Mutating a nanobody against a bacterial Txe/YoeB family toxin

The target was a Txe/YoeB family addiction module toxin: MEVAFTDDAKVDLNYWKDHNNPKIKERISQLILSIRQHPFKGIGKPEPLKHNLSGMWSRRIDSGNRLVYEVSKERITIHGLRGHYKKR

The starting nanobody (VHH) was: QVQLVESGGGLVQAGGSLRLSCAASGYTGTLLGMGWYRQAPGKERELVAGINLESGSTYYADSVKGRFTISRDNAKNTVYLQMNSLKPEDTAVYYCAARFPREYFELYWGQGTQVTVSS

Modelled complex:
């Protein structure tokens, strides 16, 4: 299954390169491998985004960061690799 | 500041139809998703219908599947909810919601529009 990155996701990748955090970079790699093998199960507590408005999923990078992705039949599209929502 | 403006609510007889509109304005760029939630008195706000504005994929609550249709105007950030075969159980305040890039975990909400279905 192909993996693509949006322009926003590429910005997030560059952020992690610039901050040179080996644990986060390794975690992202493990999550992407897991998503390619099983888009809806695996490491990082896969969940549809709350309020399933747009059909996107998340995986946990760490307490403050999520990997956000969309699944189609031919492709996984990574939309974001940084940030976490604030619950109200 | 982003604004979501709903219209098309009102009073309708059971079996009737209404069409809700929601226009998003006050921002630059593209939205990731838009949709409709509803809240009846004493109940939790629930998703009714959503659309992914990049793929065009749609999502419906089981209780409205086959009766409600979400659609969009590609030239504008406007979505519509066509509500057919309305039932008294559809009575609620209907809220437009939107999801923006970079804010994947937050929804932006409209003020709501009342839909009342009488028997």
């Amino acid at each position: 299954m192909e993996v693509a990155f949006t322009d926003d996701a590429k910005v997030d990748l560059n952020y992690w390169k610039d901050h040179n955090n080996p644990k986060i970079k390794e975690r992202i790699s493990q999550l992407i491998l897991s998503i390619r093998q099983h888009p809806f199960k695996g490491i990082g507590k896969p969940e549809p985004l709350k309020h399933n408005l747009s059909g996107m999923w998340s995986r946990r990078i760490d307490s403050g960061n999520r990997l956000v992705y969309e699944v189609s039949k031919e492709r996984i599209t990574i939309h974001g690799l940084r940030g976490h929502y604030k619950k109200r | 500041q982003v604004q979501l403006v709903e219209s098309g609510g009102g009073l309708v007889q059971a079996g009737g139809s209404l069409r809700l509109s929601c226009a998003a304005s006050g921002y630059t760029g593209t939205l990731l998703g838009m949709g409709w939630y509803r809240q009846a008195p004493g109940k939790e706000r629930e998703l009714v219908a959503g659309i992914n504005l990049e793929s065009g994929s749609t999502y419906y609550a089981d209780s409205v599947k086959g009766r409600f249709t979400i659609s969009r105007d590609n030239a504008k950030n406007t979505v519509y909810l066509q509500m057919n075969s309305l039932k008294p159980e559809d009575t609620a305040v209907y809220y437009c919601a939107a999801r923006f890039p970079r804010e994947y975990f937050e929804l932006y909400w409209g003020q709501g529009t009342q839909v009342t279905v009488s028997s």

The site combined a toxin loop from Leu49 to Met56, a strand surface bearing Val68, Glu70 and His79, an acidic helix patch at Asp8 and Asp12, and a second loop carrying Arg82, His84 and Tyr85. Numbering is sequential along each chain, with no antibody scheme. All structures and outcomes were computed rather than measured, with each mutation's effect inferred from a model's rating of the interface. The parent sequence at each step was the best design so far.

The first step, N52A in CDR2, scored level with the starting sequence and was not kept. Ala52 lay against toxin Ser54, but the start had no reliable pose for comparison.

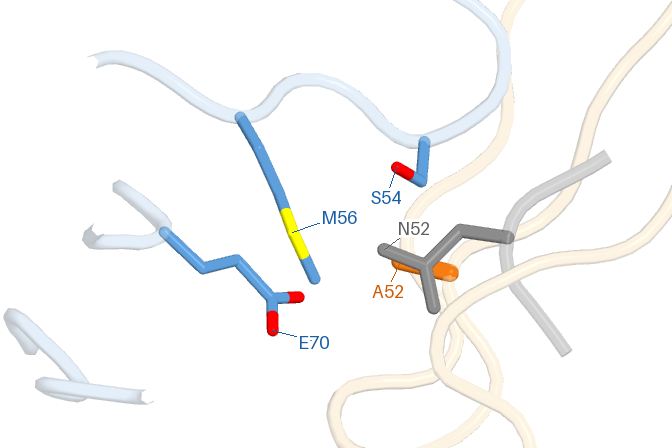
N52A near toxin Ser54, Met56 and Glu70, with the old side chain gray, the new one orange and toxin residues blue. These views use one predicted model apiece and draw its polar contacts as dashes; only those that persist from model to model count as bonds in the text.

Y59R in CDR2 with R99Q in CDR3 ranked higher, and both were carried forward. Arg59 stretched along toxin residues Asn52 to Gly55 and hydrogen bonded to the Leu53 backbone, while Gln99 bonded to toxin Ser54. Both donors plausibly suited this loop's exposed polar groups, though neither was tested alone.

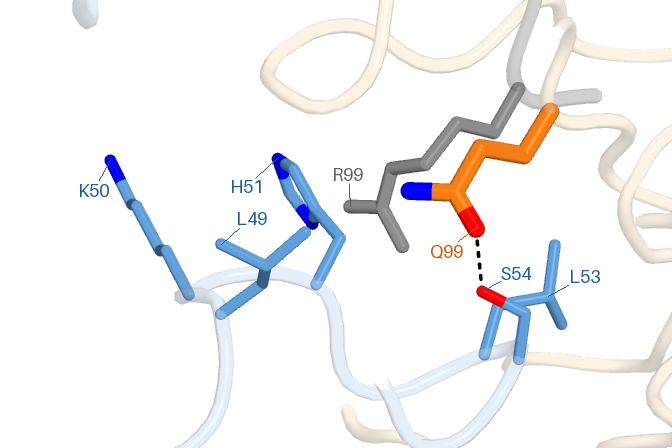
R99Q beside toxin Lys50, His51 and Ser54.

Y104S in CDR3 left the ranking about unchanged, so Tyr104 stayed. The tyrosine had contacted toxin Val68 and His79, whereas serine only grazed His84 and Tyr85. Nanobody Arg102 lost its salt bridge to toxin Asp12, but Phe105 picked up toxin His79, perhaps compensating.

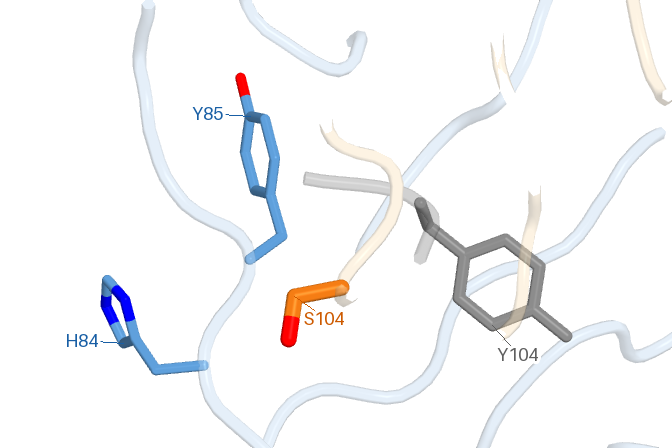
Y104S near toxin His84 and Tyr85, with the old nanobody superimposed on the new pose.

E106S, also in CDR3, was predicted to be neutral and was set aside. Glutamate had only brushed toxin Lys86, and serine did likewise with Tyr85, suggesting a peripheral position.

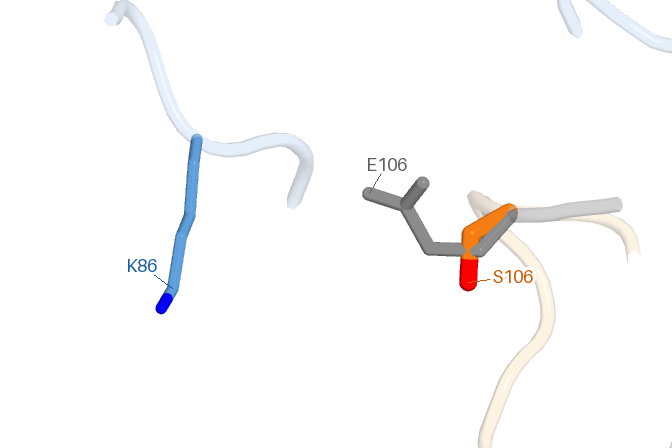
E106S beside toxin Lys86.

N52S in CDR2 scored above the parent sequence and was adopted. Serine kept the hydrogen bond to toxin Glu70 while giving up asparagine's contacts with Ser54. Nanobody Tyr104 shifted from toxin Val68 to Gly83, His84 and Tyr85. A compact donor may have satisfied the carboxylate while letting the loops settle differently.

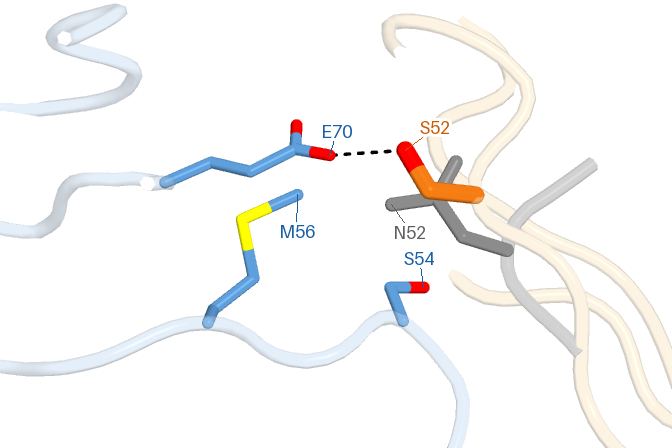
N52S with toxin Ser54, Met56 and Glu70.

G50S in CDR2 plus F105P in CDR3 ranked far lower, leaving no reliable pose, and was discarded. Gly50 had just reached toxin Leu53, and Phe105 had rested on toxin Leu49, Val68 and His79. Proline removes both the aromatic ring and the backbone NH, but the added serine could also have contributed.

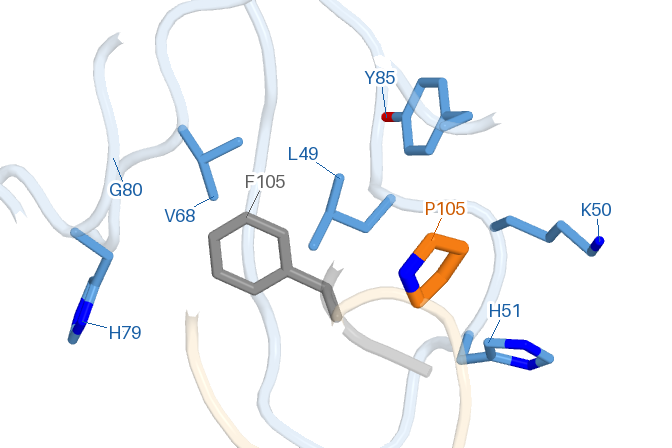
F105P superimposed on the earlier pose, near toxin Leu49, Val68 and His79.

S52H in CDR2 was expected to hurt, and serine was retained. Histidine still bonded to toxin Glu70, but nanobody Ser55 lost its own bond to that carboxylate. The larger ring may have crowded a spot that two serines could share.

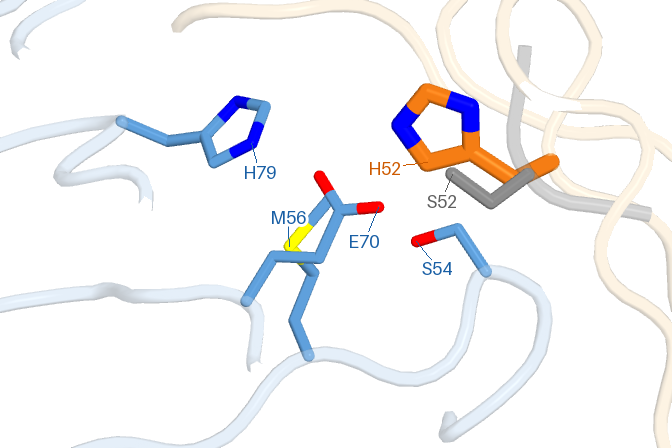
S52H among toxin Ser54, Met56, Glu70 and His79.

P101L in CDR3 was predicted to stabilize the complex greatly and entered the parent sequence. Proline had touched only toxin Asp8, while leucine also reached Val68, His79 and Gly80, probably burying that strand surface under its branched hydrocarbon. Its neighbours rearranged too: Arg102 gained a bond to the toxin's Arg82 backbone, Glu103 met toxin Tyr85, and Tyr104 met toxin Leu49.

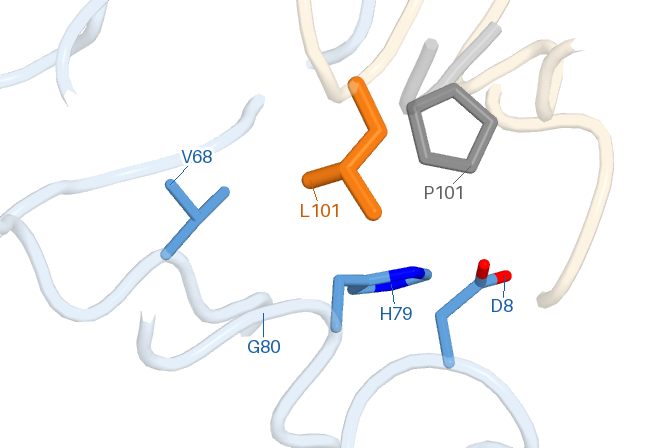
P101L with toxin Asp8, Val68, His79 and Gly80.

G35E in CDR1 with A98M in CDR3 scored far below the new parent sequence and was dropped. Both original residues had sat at the fringe of toxin Leu53, and the variant could not be placed reliably. Either long side chain may have lacked room at the base of the loops.

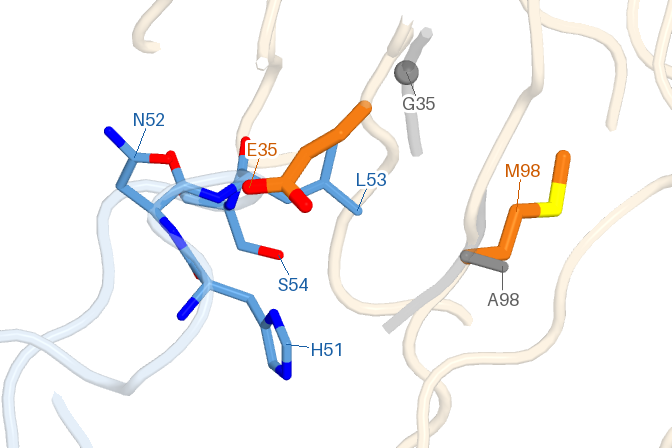
G35E and A98M superimposed on the earlier pose, beside toxin His51 to Ser54.

L101A in CDR3 ranked much lower, so leucine remained. Alanine held none of leucine's contacts, and two backbone hydrogen bonds vanished, from Gly33 to toxin Ser54 and from Phe105 to toxin His51. With both proline and alanine scoring below it, leucine's reach appeared to anchor the wider interface.

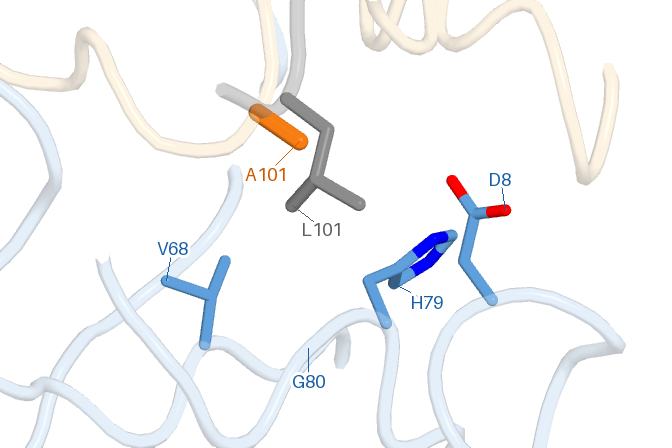
L101A with toxin Asp8, Val68, His79 and Gly80.

A97I and F105T, both in CDR3, were together predicted to destabilize the complex and were not kept. Ile97 engaged toxin Leu53 more fully than alanine had. Thr105, however, lost phenylalanine's packing against toxin His84 and Tyr85 and its backbone bond to His51. Nanobody Gly33 and Gln99 also released toxin Ser54, and these losses probably outweighed the gain.

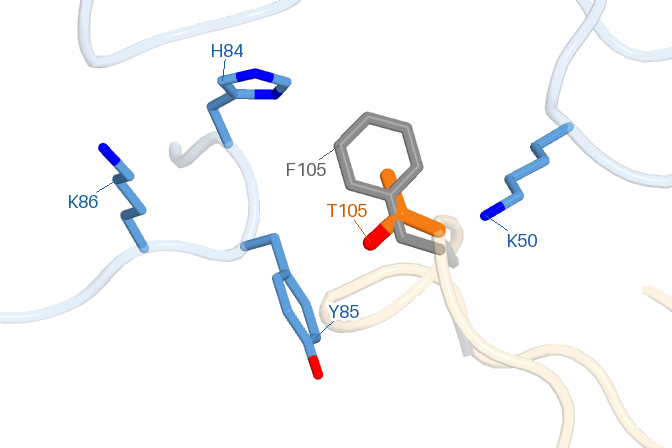
F105T near toxin Lys50, His84 and Tyr85.

G50L in CDR2 with A97T in CDR3 scored far below the parent sequence, which stood. Leu50 pressed against toxin Leu53, while Thr97 made no lasting contact. Hydrogen bonds from nanobody Gly33, Arg59 and Phe105 to that toxin loop disappeared, as though added bulk had pushed it out of register.

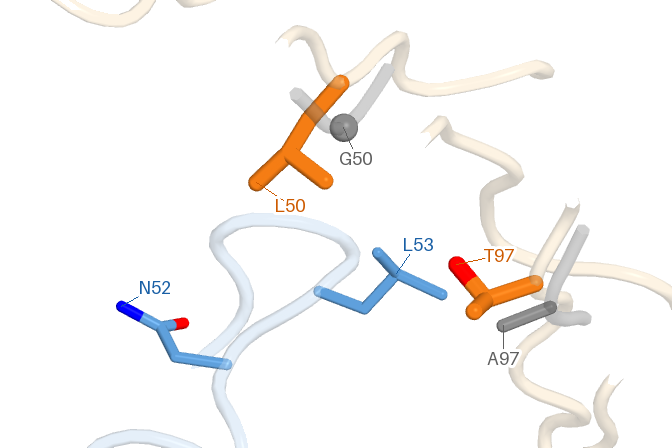
G50L and A97T beside toxin Asn52 and Leu53.

G35Y in CDR1 plus Y104F in CDR3 was expected to hurt badly and was rejected. No dependable pose emerged. Tyr104 had contacted toxin Leu49 and Val68, which phenylalanine could in principle still do. Since serine was tolerated there in an earlier background, suspicion fell on the bulk at position 35, though this was not isolated.

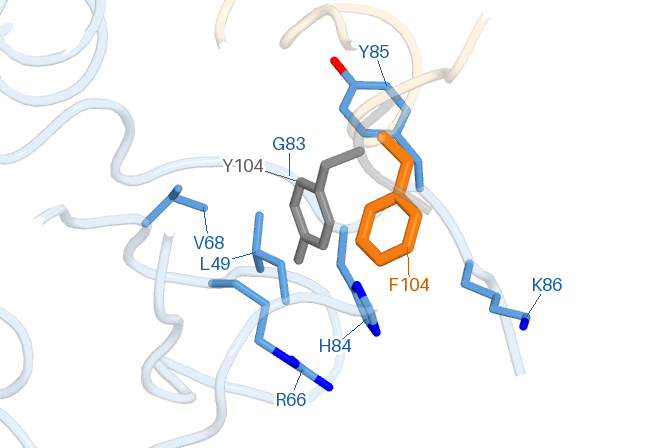
Y104F superimposed on the earlier pose, near toxin Leu49, Val68 and Tyr85.

The CDR3 pair Q99Y and L107Y ranked far lower and went no further. Tyr99 leaned on toxin Leu49 in place of glutamine's hydrogen bonds to Ser54 and the Lys50 backbone. Tyr107 kept leucine's contact with toxin His51 and bonded to the Leu53 backbone, which nanobody Arg59 released. The new contacts apparently could not replace the original polar network.

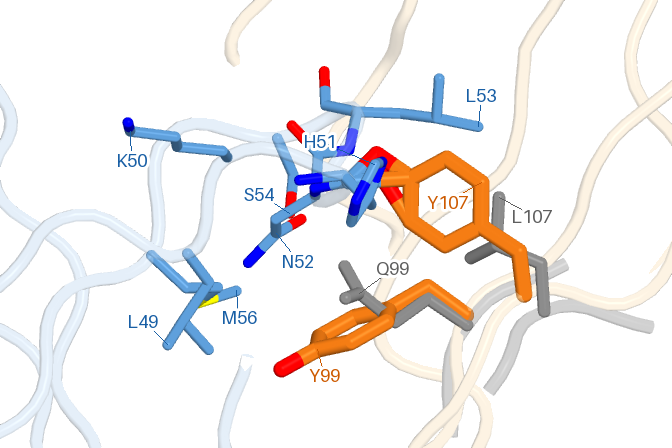
L107Y and Q99Y with toxin Leu49, Lys50, His51, Leu53 and Ser54.

A98K with R102S, again in CDR3, was predicted to destabilize the complex strongly and was abandoned. Lys98, like alanine, scarcely reached toxin Leu53. Ser102 lost arginine's salt bridge to toxin Asp12 and its bond to the Arg82 backbone. That is a plausible cause, but the bridge had vanished harmlessly with Y104S, and lysine may have fitted poorly.

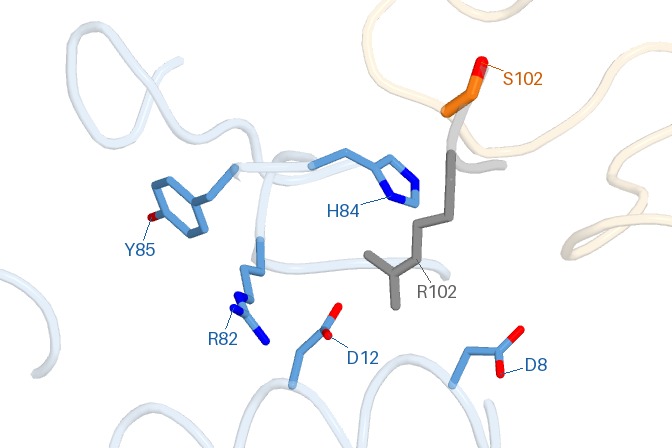
R102S near toxin Asp8, Asp12 and Arg82.

G50T and E54R in CDR2 scored below the parent sequence and were left out. Thr50 gained packing against toxin Leu53, and Arg54 added toxin Met56 to glutamate's contact with His79. Meanwhile, the bonds from Gly33 to toxin Ser54 and from Ser52 to toxin Glu70 broke, apparently a poor trade.

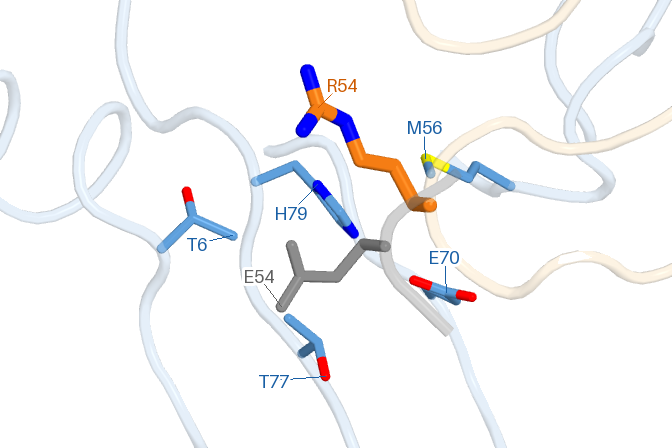
E54R among toxin Met56, Glu70 and His79.

L107V in CDR3 ranked lower, and leucine was kept. Valine still touched toxin His51, but nanobody Gly33 and Phe105 lost their backbone bonds and Glu103 left toxin Tyr85. The shorter, beta-branched residue may have changed how CDR3 sat.

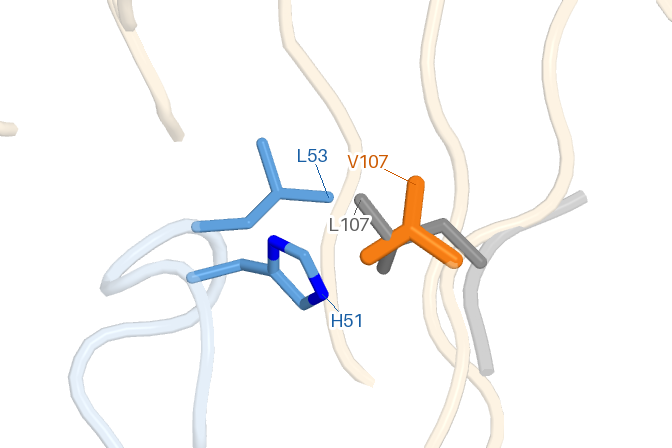
L107V beside toxin His51 and Leu53.

The best design carried N52S, Y59R, R99Q and P101L, ranked far above the start and had a confidently predicted interface: QVQLVESGGGLVQAGGSLRLSCAASGYTGTLLGMGWYRQAPGKERELVAGISLESGSTRYADSVKGRFTISRDNAKNTVYLQMNSLKPEDTAVYYCAAQFLREYFELYWGQGTQVTVSS

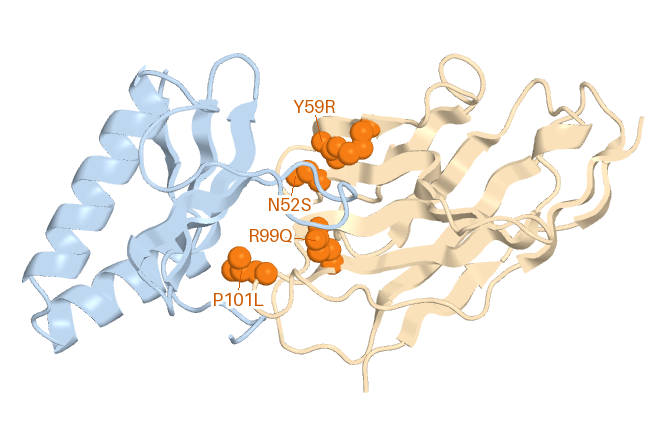
The final complex, with the toxin pale blue, the nanobody pale orange and the side chains changed by N52S, Y59R, R99Q and P101L as orange spheres.

Against this toxin, the predictions favored a hydrophobic anchor surrounded by well-placed hydrogen bonds. The clearest preference was for leucine at nanobody position 101, reaching toxin Val68, His79 and Gly80. Small hydroxyl side chains at nanobody positions 52 and 55 shared toxin Glu70. The long donors Arg59 and Gln99, helped by the Gly33 and Phe105 backbones, held the toxin loop from Lys50 to Ser54, and leucine was preferred over valine at position 107.

With less certainty, since the evidence came from paired mutations, the predictions also favored an aromatic ring at nanobody position 105 against toxin His84 and Tyr85, arginine at 102 facing toxin Asp12, and small residues at nanobody positions 35, 50, 97 and 98. They argued against shortening the anchor or adding bulk around toxin Leu53, where new packing repeatedly came with lost hydrogen bonds and a lower rank.